User: What chemical problem does this site on PasA, a protein from Microbulbifer, pose for a binder?

Expert: It mixes chemistries that call for different partners. Leucine, methionine and a terminal tryptophan offer greasy surface, while glutamates, glutamines and exposed loop backbone need hydrogen bonds or opposite charges to compensate for the water a binder displaces. Everything said here about structures and binding is computed, not measured.

User: The target sequence is: MSNPYTGAVASALRKSQLLLEGEGGPALRQAAVQEGAMVQLWRAYRAFLCELAFQLQLGCEPESASELKERAVARGMACAEAVELLELLGDPGSWLSQLQAAWLQLWKFSGGRSEGNRGGDNLIPLQNLSTAEIPVLNEELLQTWRGALEELVRRQRAHMEEW

The starting minibinder, of 90 residues, is: SRRARAIREARELYYRGYRYLNKKLGGLFSDRNLEKIAAEEVARLSPEEIEEILRDPEETKMLFRRLARMLPYHRERIARRLREALRRAQ

Here is the predicted structure of the unmutated complex.
């Protein structure tokens, strides 16, 4: 049975690349394109969680690697894929933790970069260095994240398809 | 015959699945024993079940992949079931 989420992963990765190929122009347009590309990378990651859950027949669309792992364990199954994702997310220097931080920062409208650093830091727009490294988006960083996500997806898919 | 061909195809699919599972178990069973296990398990299937398996062989592959993922928690239980199937095949 074909996996219905494989296309969603591919589509989001492709949209991220198309946005980055069209980058240019005034600074606000560049920011819009870069934020859009980041959103598509996060969407690809989220779709990949669903792809993994489908492959394991978990009957759900997990919203996090924690949920994916939890659902697999409830069915008596190990999910090394989810464990790897959780290890990356727990490493503040990893590409995935940085992508997640960028996604979370998108929704912080008060100018703070880290909501969890205890509320008071949201008055420092563009930068909050007290608790987290929040990356400044640029094409080089987004291409690095895109390449890393593509490689992770390729490698975990190959492992899932072993026969 | 068509029936005999379906049984052979199902046995081949199950053999490949048990071979994959055996690799994850660390090679507990010989290839000959895996063929016997596959034959025994297919022999327990109805004609309708065999046709369903051949209609969508990917479902069978996913079953064996899920079984392999259960090994960290259920290795001895799974190994015991394979030994039991082998005993029935002899």
């Amino acid at each position: 049975m074909s996996n219905p989420y494989t296309g969603a992963v591919a589509s989001a990765l492709r949209k991220s690349q198309l946005l980055l190929e069209g980058e240019g122009g005034p600074a606000l347009r560049q920011a819009a394109v870069q934020e859009g590309a980041m959103v598509q990378l996060w969407r690809a990651y989220r779709a990949f969680l669903c792809e993994l859950a489908f492959q394991l027949q978990l009957g759900c669309e997990p919203e996090s690697a924690s949920e994916l792992k939890e659902r697999a364990v409830a069915r008596g199954m190990a999910c090394a894929e989810a464990v790897e994702l959780l290890e990356l997310l727990g490493d503040p220097g990893s590409w995935l933790s940085q992508l997640q931080a960028a996604w979370l920062q998108l929704w912080k409208f008060s100018g703070g970069r880290s909501e969890g650093n205890r509320g008071g830091d949201n008055l420092i727009p563009l930068q909050n260095l007290s608790t987290a490294e929040i990356p400044v988006l640029n094409e080089e960083l987004l291409q690095t994240w895109r390449g890393a996500l593509e490689e992770l997806v390729r490698r975990q898919r190959a492992h899932m398809e072993e026969w | 015959s068509r029936r005999a061909r379906a049984i052979r195809e199902a046995r081949e699919l199950y053999y490949r699945g048990y071979r994959y599972l055996n690799k994850k178990l660390g090679g507990l069973f010989s290839d000959r024993n895996l063929e016997k296990i596959a034959a025994e398990e297919v022999a327990r299937l109805s004609p309708e079940e065999i046709e369903e398996i051949l209609r969508d062989p990917e479902e069978t592959k996913m079953l064996f992949r899920r079984l392999a993922r259960m090994l960290p928690y259920h290795r001895e239980r799974i190994a015991r079931r394979l030994r039991e199937a082998l005993r029935r095949a002899q």

How do they meet?

Expert: The binder's fourth helix runs past target Q55 to Q57, G76 to E81, and M160 to W163. Its first helix also reaches the target's last residues, E162 and W163. Replacements always refer to the binder, and each design is compared with the parent sequence, the best one so far.

User: What does R65K+R69S do?

Expert: The predicted effect is negative. In the parent, both arginines sit on the fourth helix. R65 forms a salt bridge with target E161 and hydrogen bonds to the backbone of M160 and E162. R69 lies against target L56 and M77, bonds to the A78 backbone and pairs with E81. The variant has no reliable placement, but lysine lacks arginine's flat array of hydrogen-bond donors, and serine lacks its reach and charge. Either could be responsible.

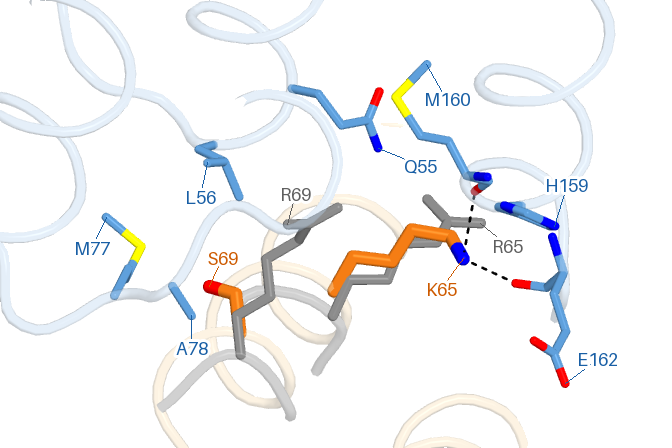
R65K+R69S near target L56, A78, M160 and E162, with old side chains in gray, new ones in orange and target residues in blue. Each close-up shows one of several predicted models, with close polar atoms joined by dashes; the discussion ignores those that don't recur across predictions.

User: And Y14F+Y73A?

Expert: Predicted affinity decreases. Binder Y14 has no consistent contact with the target, whereas Y73 covers target G76, M77 and A78. Alanine would probably leave that loop uncovered, though the model cannot place this variant with confidence, and Y14F may contribute.

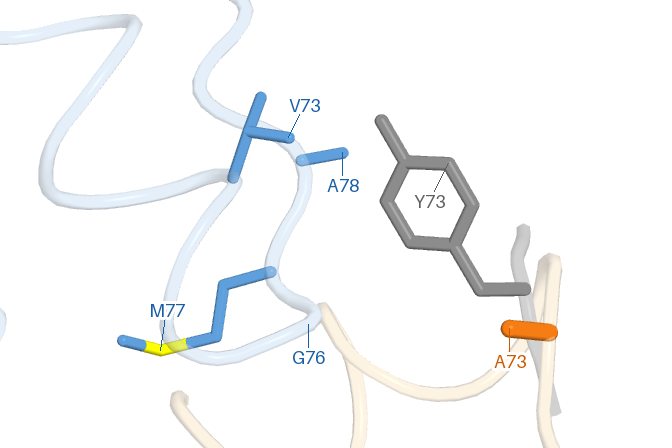
Y73A beside target G76, M77 and A78.

User: How does E58S+R65E+R69Y fare?

Expert: It is far less likely to bind, by the model. Serine removes a negative charge close to target E161, but R65E puts another where a salt bridge to that residue stood. Tyrosine cannot replace R69's charge pairing with target E81. No dependable pose emerges, so repulsion and lost pairing are inferred explanations.

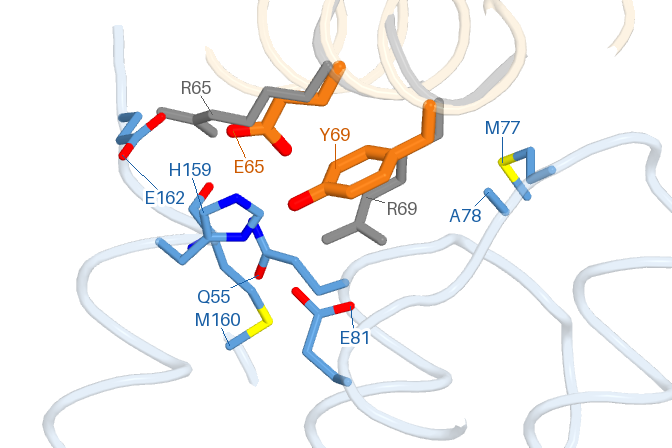
R65E+R69Y laid onto the parent's pose, near target M77, E81, M160 and E162.

User: What about E59S+M62R+Y73G?

Expert: Here predicted affinity decreases, and the placement is uncertain. In the parent, E59 hydrogen-bonds to target Q57, and M62 rests against Q55 and Q57. The design shortens the first, makes the second charged, and strips Y73's ring from the target loop. Glycine may also loosen the helix.

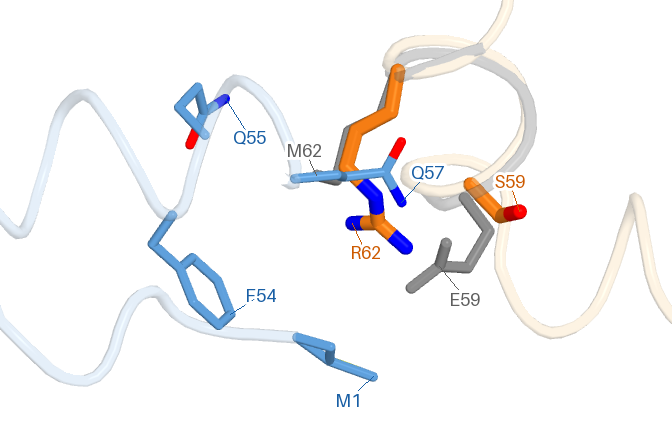
E59S+M62R near target Q55 and Q57.

User: What follows from R65M+R66T+Y73Q?

Expert: A negative predicted effect, with no trustworthy pose. Methionine keeps much of R65's length but cannot donate its hydrogen bonds. Binder R66 bonds to target Q57 and lies against M77, which the short threonine may not reach. Y73's ring goes too, so the cause cannot be singled out.

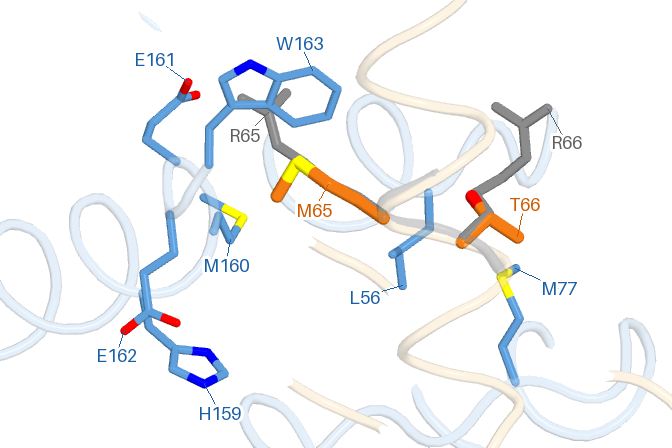
R65M+R66T laid onto the parent's pose, near target M77, M160, E161 and E162.

User: And R16L+G17F?

Expert: The model makes this design less likely to bind. On the first helix, R16 leans on target W163 and G17 only grazes it. A phenylalanine where there was no side chain might crowd the tryptophan, but the complex is too uncertain to confirm that or to clear R16L.

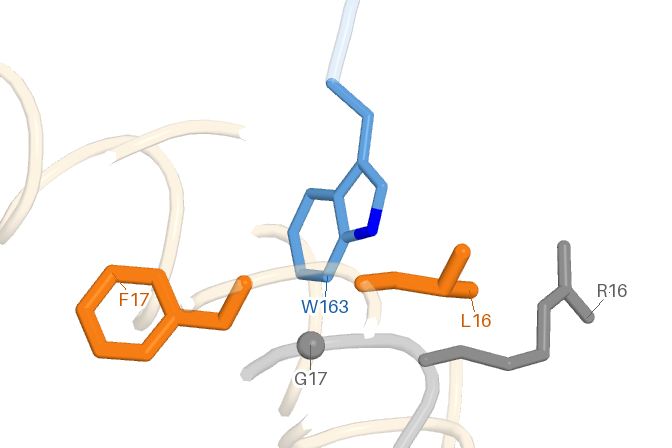
R16L+G17F beside target W163.

User: What happens with R16F+M62Q?

Expert: Predicted affinity increases. Binder Q62 forms a hydrogen bond with target Q55, where methionine only rested against Q55 and Q57. Glutamine is similar in length, with an amide tip suited to this polar patch. F16 has less contact with target W163 than arginine had, so the new bond is the more visible explanation, though neither replacement is tested alone. Both enter the parent sequence.

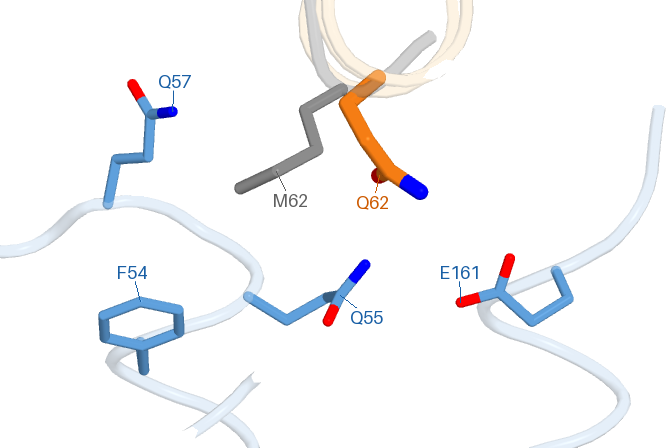
M62Q near target Q55 and Q57.

User: How about Y20F+N33E+Y73A?

Expert: The predicted effect is negative, and the parent stays. Binder F20 keeps tyrosine's contacts with target E162 and W163, and position 33, on the second helix, stays off the interface. The clear loss is at 73, where alanine just brushes target G76 instead of covering G76 to A78. Both designs containing Y73A fall behind, suggesting that this loop wants a larger side chain.

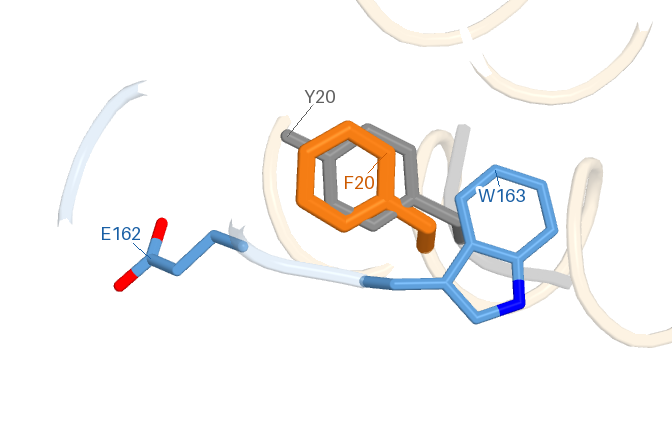
Y20F beside target E162 and W163.

User: What does L13E+R66L+Y73I give?

Expert: This design is more likely to bind, by the model. Binder L66 gives up arginine's hydrogen bond to target Q57 but still nestles against L56, Q57 and M77, a largely greasy patch that plausibly suits leucine. I73 covers target G76 and M77, though not A78. Elsewhere, binder Q62 gains a bond to the target's Q55 backbone, and H74 meets G76. Position 13 has no lasting contact before or after. The credit cannot be divided, and all three are carried forward.

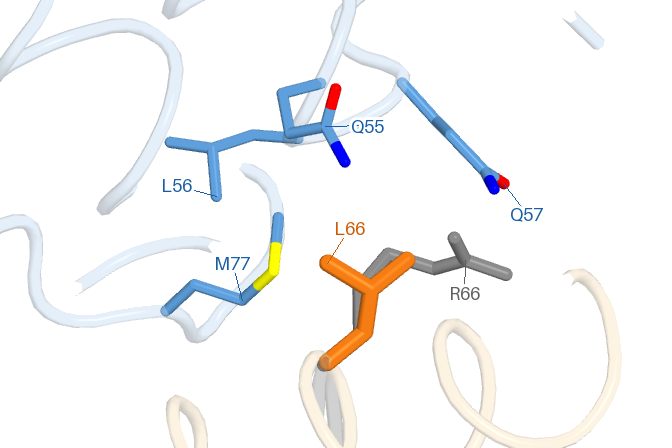
R66L against target L56, Q57 and M77.

User: And E59D+L63K+R81E?

Expert: The predicted effect is positive, though the contacts do not explain it. Binder E59 by now only skims target M1 and Q57, and D59 skims Q57. Binder positions 63 and 81 have no consistent target contact with either side chain. Changes in overall charge or helix stability are possible causes. This becomes the parent sequence.

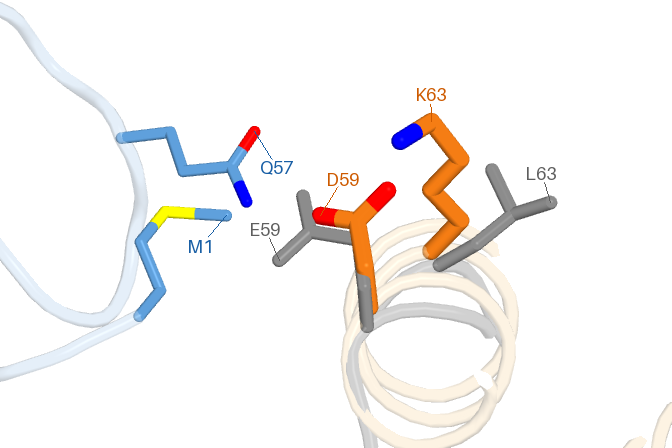
E59D+L63K near target M1 and Q57.

User: What is the result of Q62R+L66F?

Expert: Predicted affinity decreases sharply. The binder adopts a different pose, losing Q62's bond to the target's Q55 backbone and L66's fit against L56, Q57 and M77. R62 instead lies against target A132, near the like-charged K108, and F66 meets L129 and T131. The larger side chains may fit the original site poorly.

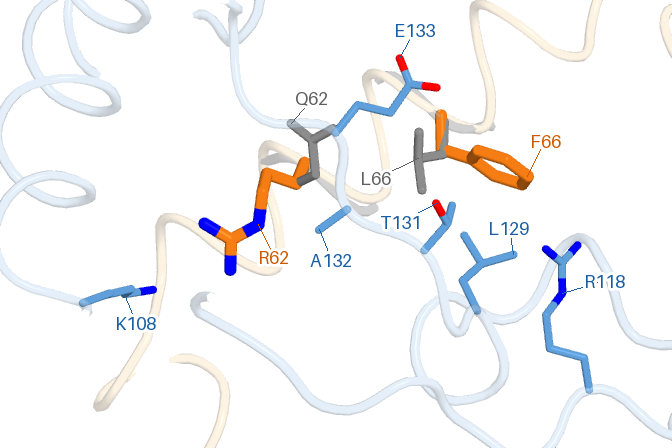
Q62R+L66F near target K108, L129, T131 and A132, with the old binder laid onto the new pose.

User: How does Y20K+L66Y+P72D do?

Expert: The predicted effect is strongly negative, and the model settles on no pose. In the parent, Y20 lies against target W163, L66 against the L56 and M77 patch, and P72 against A78. Each replacement brings a charge or a polar group to a mostly nonpolar contact, which probably makes burial more costly.

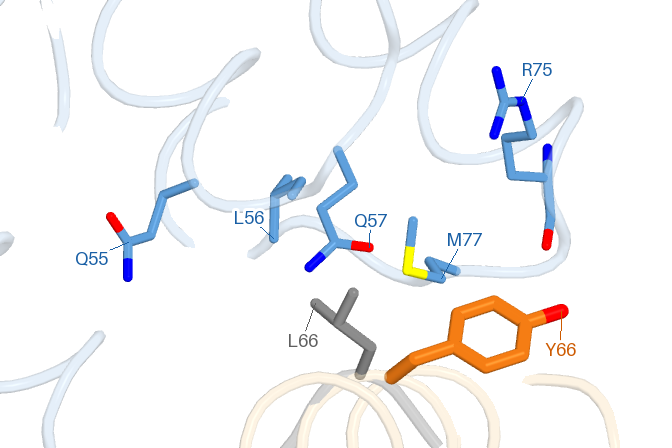
L66Y laid onto the parent's pose, near target L56, Q57 and M77.

User: What about K24N+L66V+R69M?

Expert: It is much less likely to bind, by the model. Neutral replacements cannot keep the salt bridges from binder K24 to target E162 and from R69 to target E81. Valine also has less reach than leucine toward target L56 and M77. With the placement unresolved, these remain likely causes only.

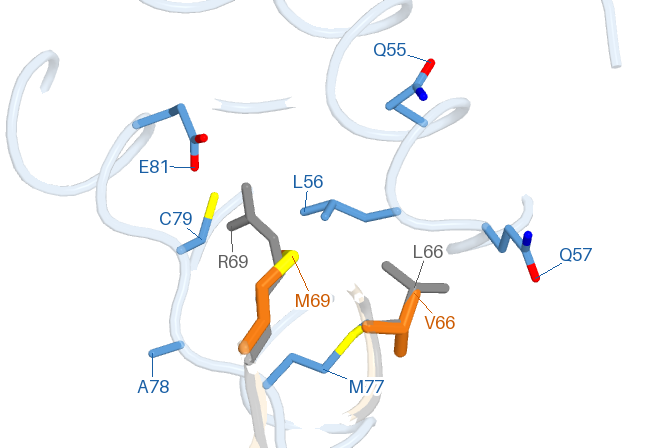
L66V+R69M laid onto the parent's pose, near target L56, M77, A78 and E81.

User: And R65Y+I73L?

Expert: There is a large decrease in predicted affinity. The parent's R65 now bonds to the backbone of target E161 and E162. Tyrosine rests against Q55 and W163 but makes neither bond. L73 only brushes target V73 and G76 to A78, where isoleucine sat firmly on G76. Ring contact seems a poor trade for the backbone bonds, although I73L may share the blame.

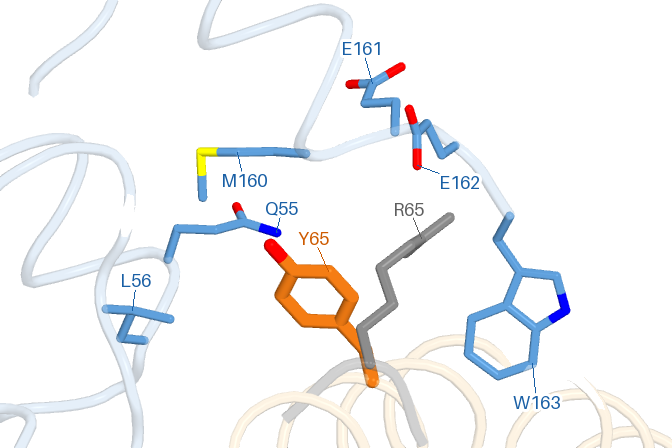
R65Y near target Q55, E161, E162 and W163.

User: What does F16I+L66I+R69K do?

Expert: The predicted effect is strongly negative, even though most contacts survive. Binder I16 touches target W163 more fully, I66 meets the same residues as leucine, and Q62 and M70 gain contacts with target Q55 and G76, respectively. K69 keeps the salt bridge to target E81 and the backbone-to-backbone bond with A78, and adds contact with M160. What disappears is arginine's side-chain bond to the A78 backbone. This suggests that charge alone is insufficient at 69, though the branched isoleucines could also matter.

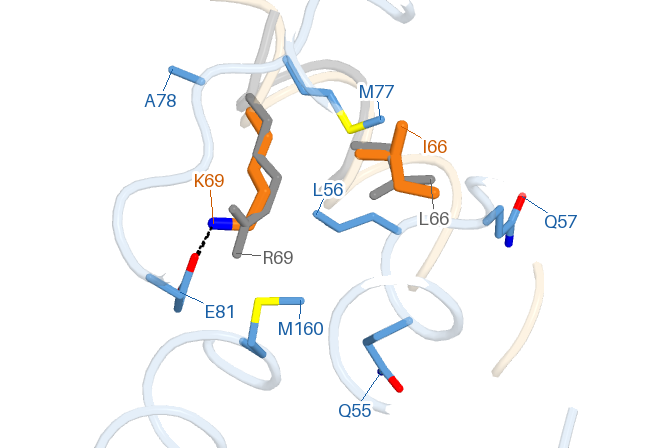
L66I+R69K near target L56, M77, A78 and E81.

User: How does R69K+I73L compare?

Expert: Predicted affinity again decreases steeply, this time without a credible pose. Lysine probably cannot serve target A78 and E81 together as arginine does, and leucine may sit less well on G76. Each replacement has now appeared in two designs that fall far behind, but never alone.

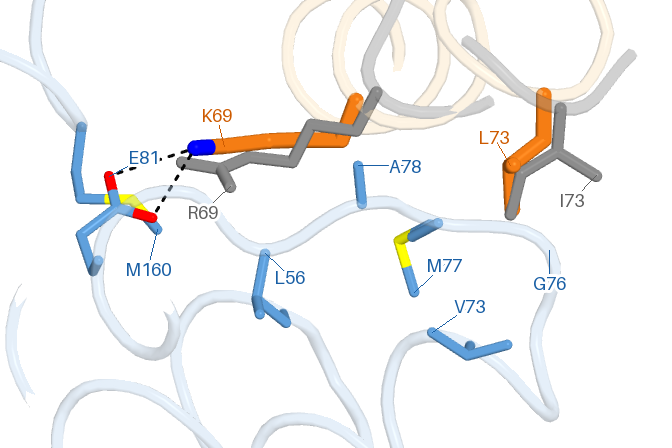
R69K+I73L near target G76, A78 and E81.

User: What about F16H+K61F+R65M?

Expert: The model rates it far less likely to bind and cannot position it reliably. All three positions border target W163: F16 lightly, K61 and R65 more fully. Methionine also forfeits R65's bonds to the target's E161 and E162 backbone. New rings near the tryptophan apparently do not compensate, and may themselves be disruptive.

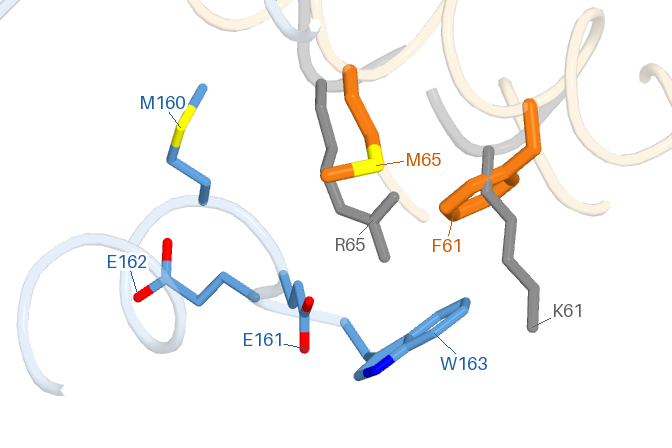
K61F+R65M near target E161, E162 and W163.

User: And F16Y+Y20M+L66F?

Expert: The predicted effect is strongly negative. The replaced positions keep their partners: Y16 grazes target W163, M20 lies against it, and F66 meets L56, Q57 and M77. Their neighbors change, however. Binder K24 loses its salt bridge to target E162 and turns to W163, R65 loses its bond to the E162 backbone, and K61 leaves W163 as A68 meets it. The replacements seem to rearrange the grip on the target's tail, so the parent stays.

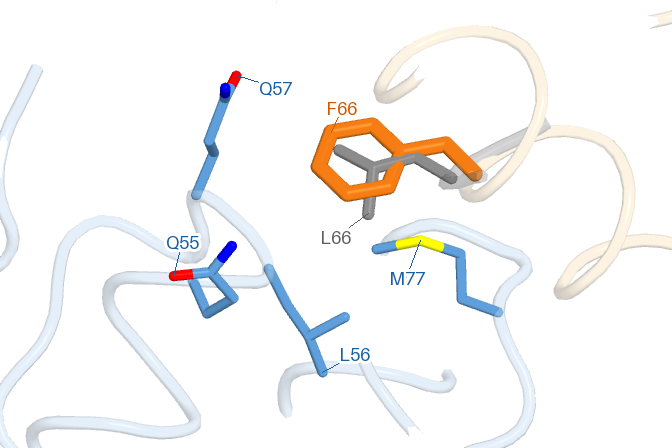
L66F against target L56, Q57 and M77.

User: Which design is best overall?

Expert: The one combining R16F+M62Q, L13E+R66L+Y73I and E59D+L63K+R81E. It is far more likely to bind than the start, by the model, and its interface is confidently predicted.

Its sequence is: SRRARAIREAREEYYFGYRYLNKKLGGLFSDRNLEKIAAEEVARLSPEEIEEILRDPEDTKQKFRLLARMLPIHRERIARELREALRRAQ

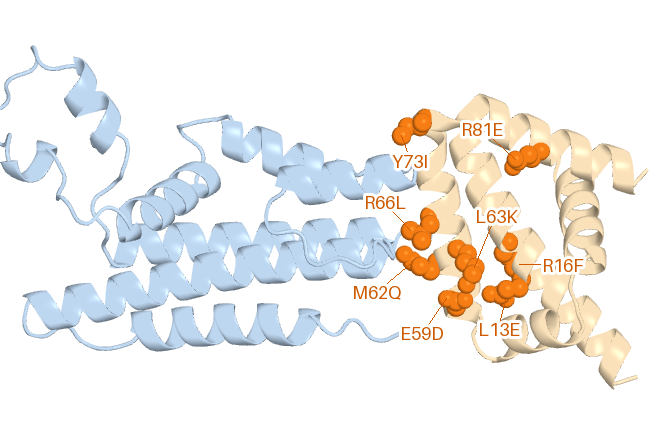
The final complex, with the target in pale blue, the binder in pale orange and side chains that differ from the start as orange spheres.

User: So what does this target want from a binder?

Expert: The predictions favor arginine at binder positions 65 and 69, probably because it bonds to exposed target backbone: E161 and E162 for R65, and A78 for R69, which also pairs with target E81. Every design replacing either falls behind, even with lysine, though always alongside other changes.

Between them, the favored design has leucine at 66 against target L56 and M77. Nearby, glutamine at 62 bonds to the target's Q55 backbone, while P72, I73 and H74 cover the loop from G76 to A78. Binder Y20, K61 and F64 surround target W163, and K24 supplies a positive charge for E162.

The predictions argue against arginine at 62, aromatic rings or beta-branched side chains at 66, and alanine, glycine or leucine at 73, with the caution that none is tested alone. They favor preserving the backbone hydrogen bonds and salt bridges over trading them for additional nonpolar contact.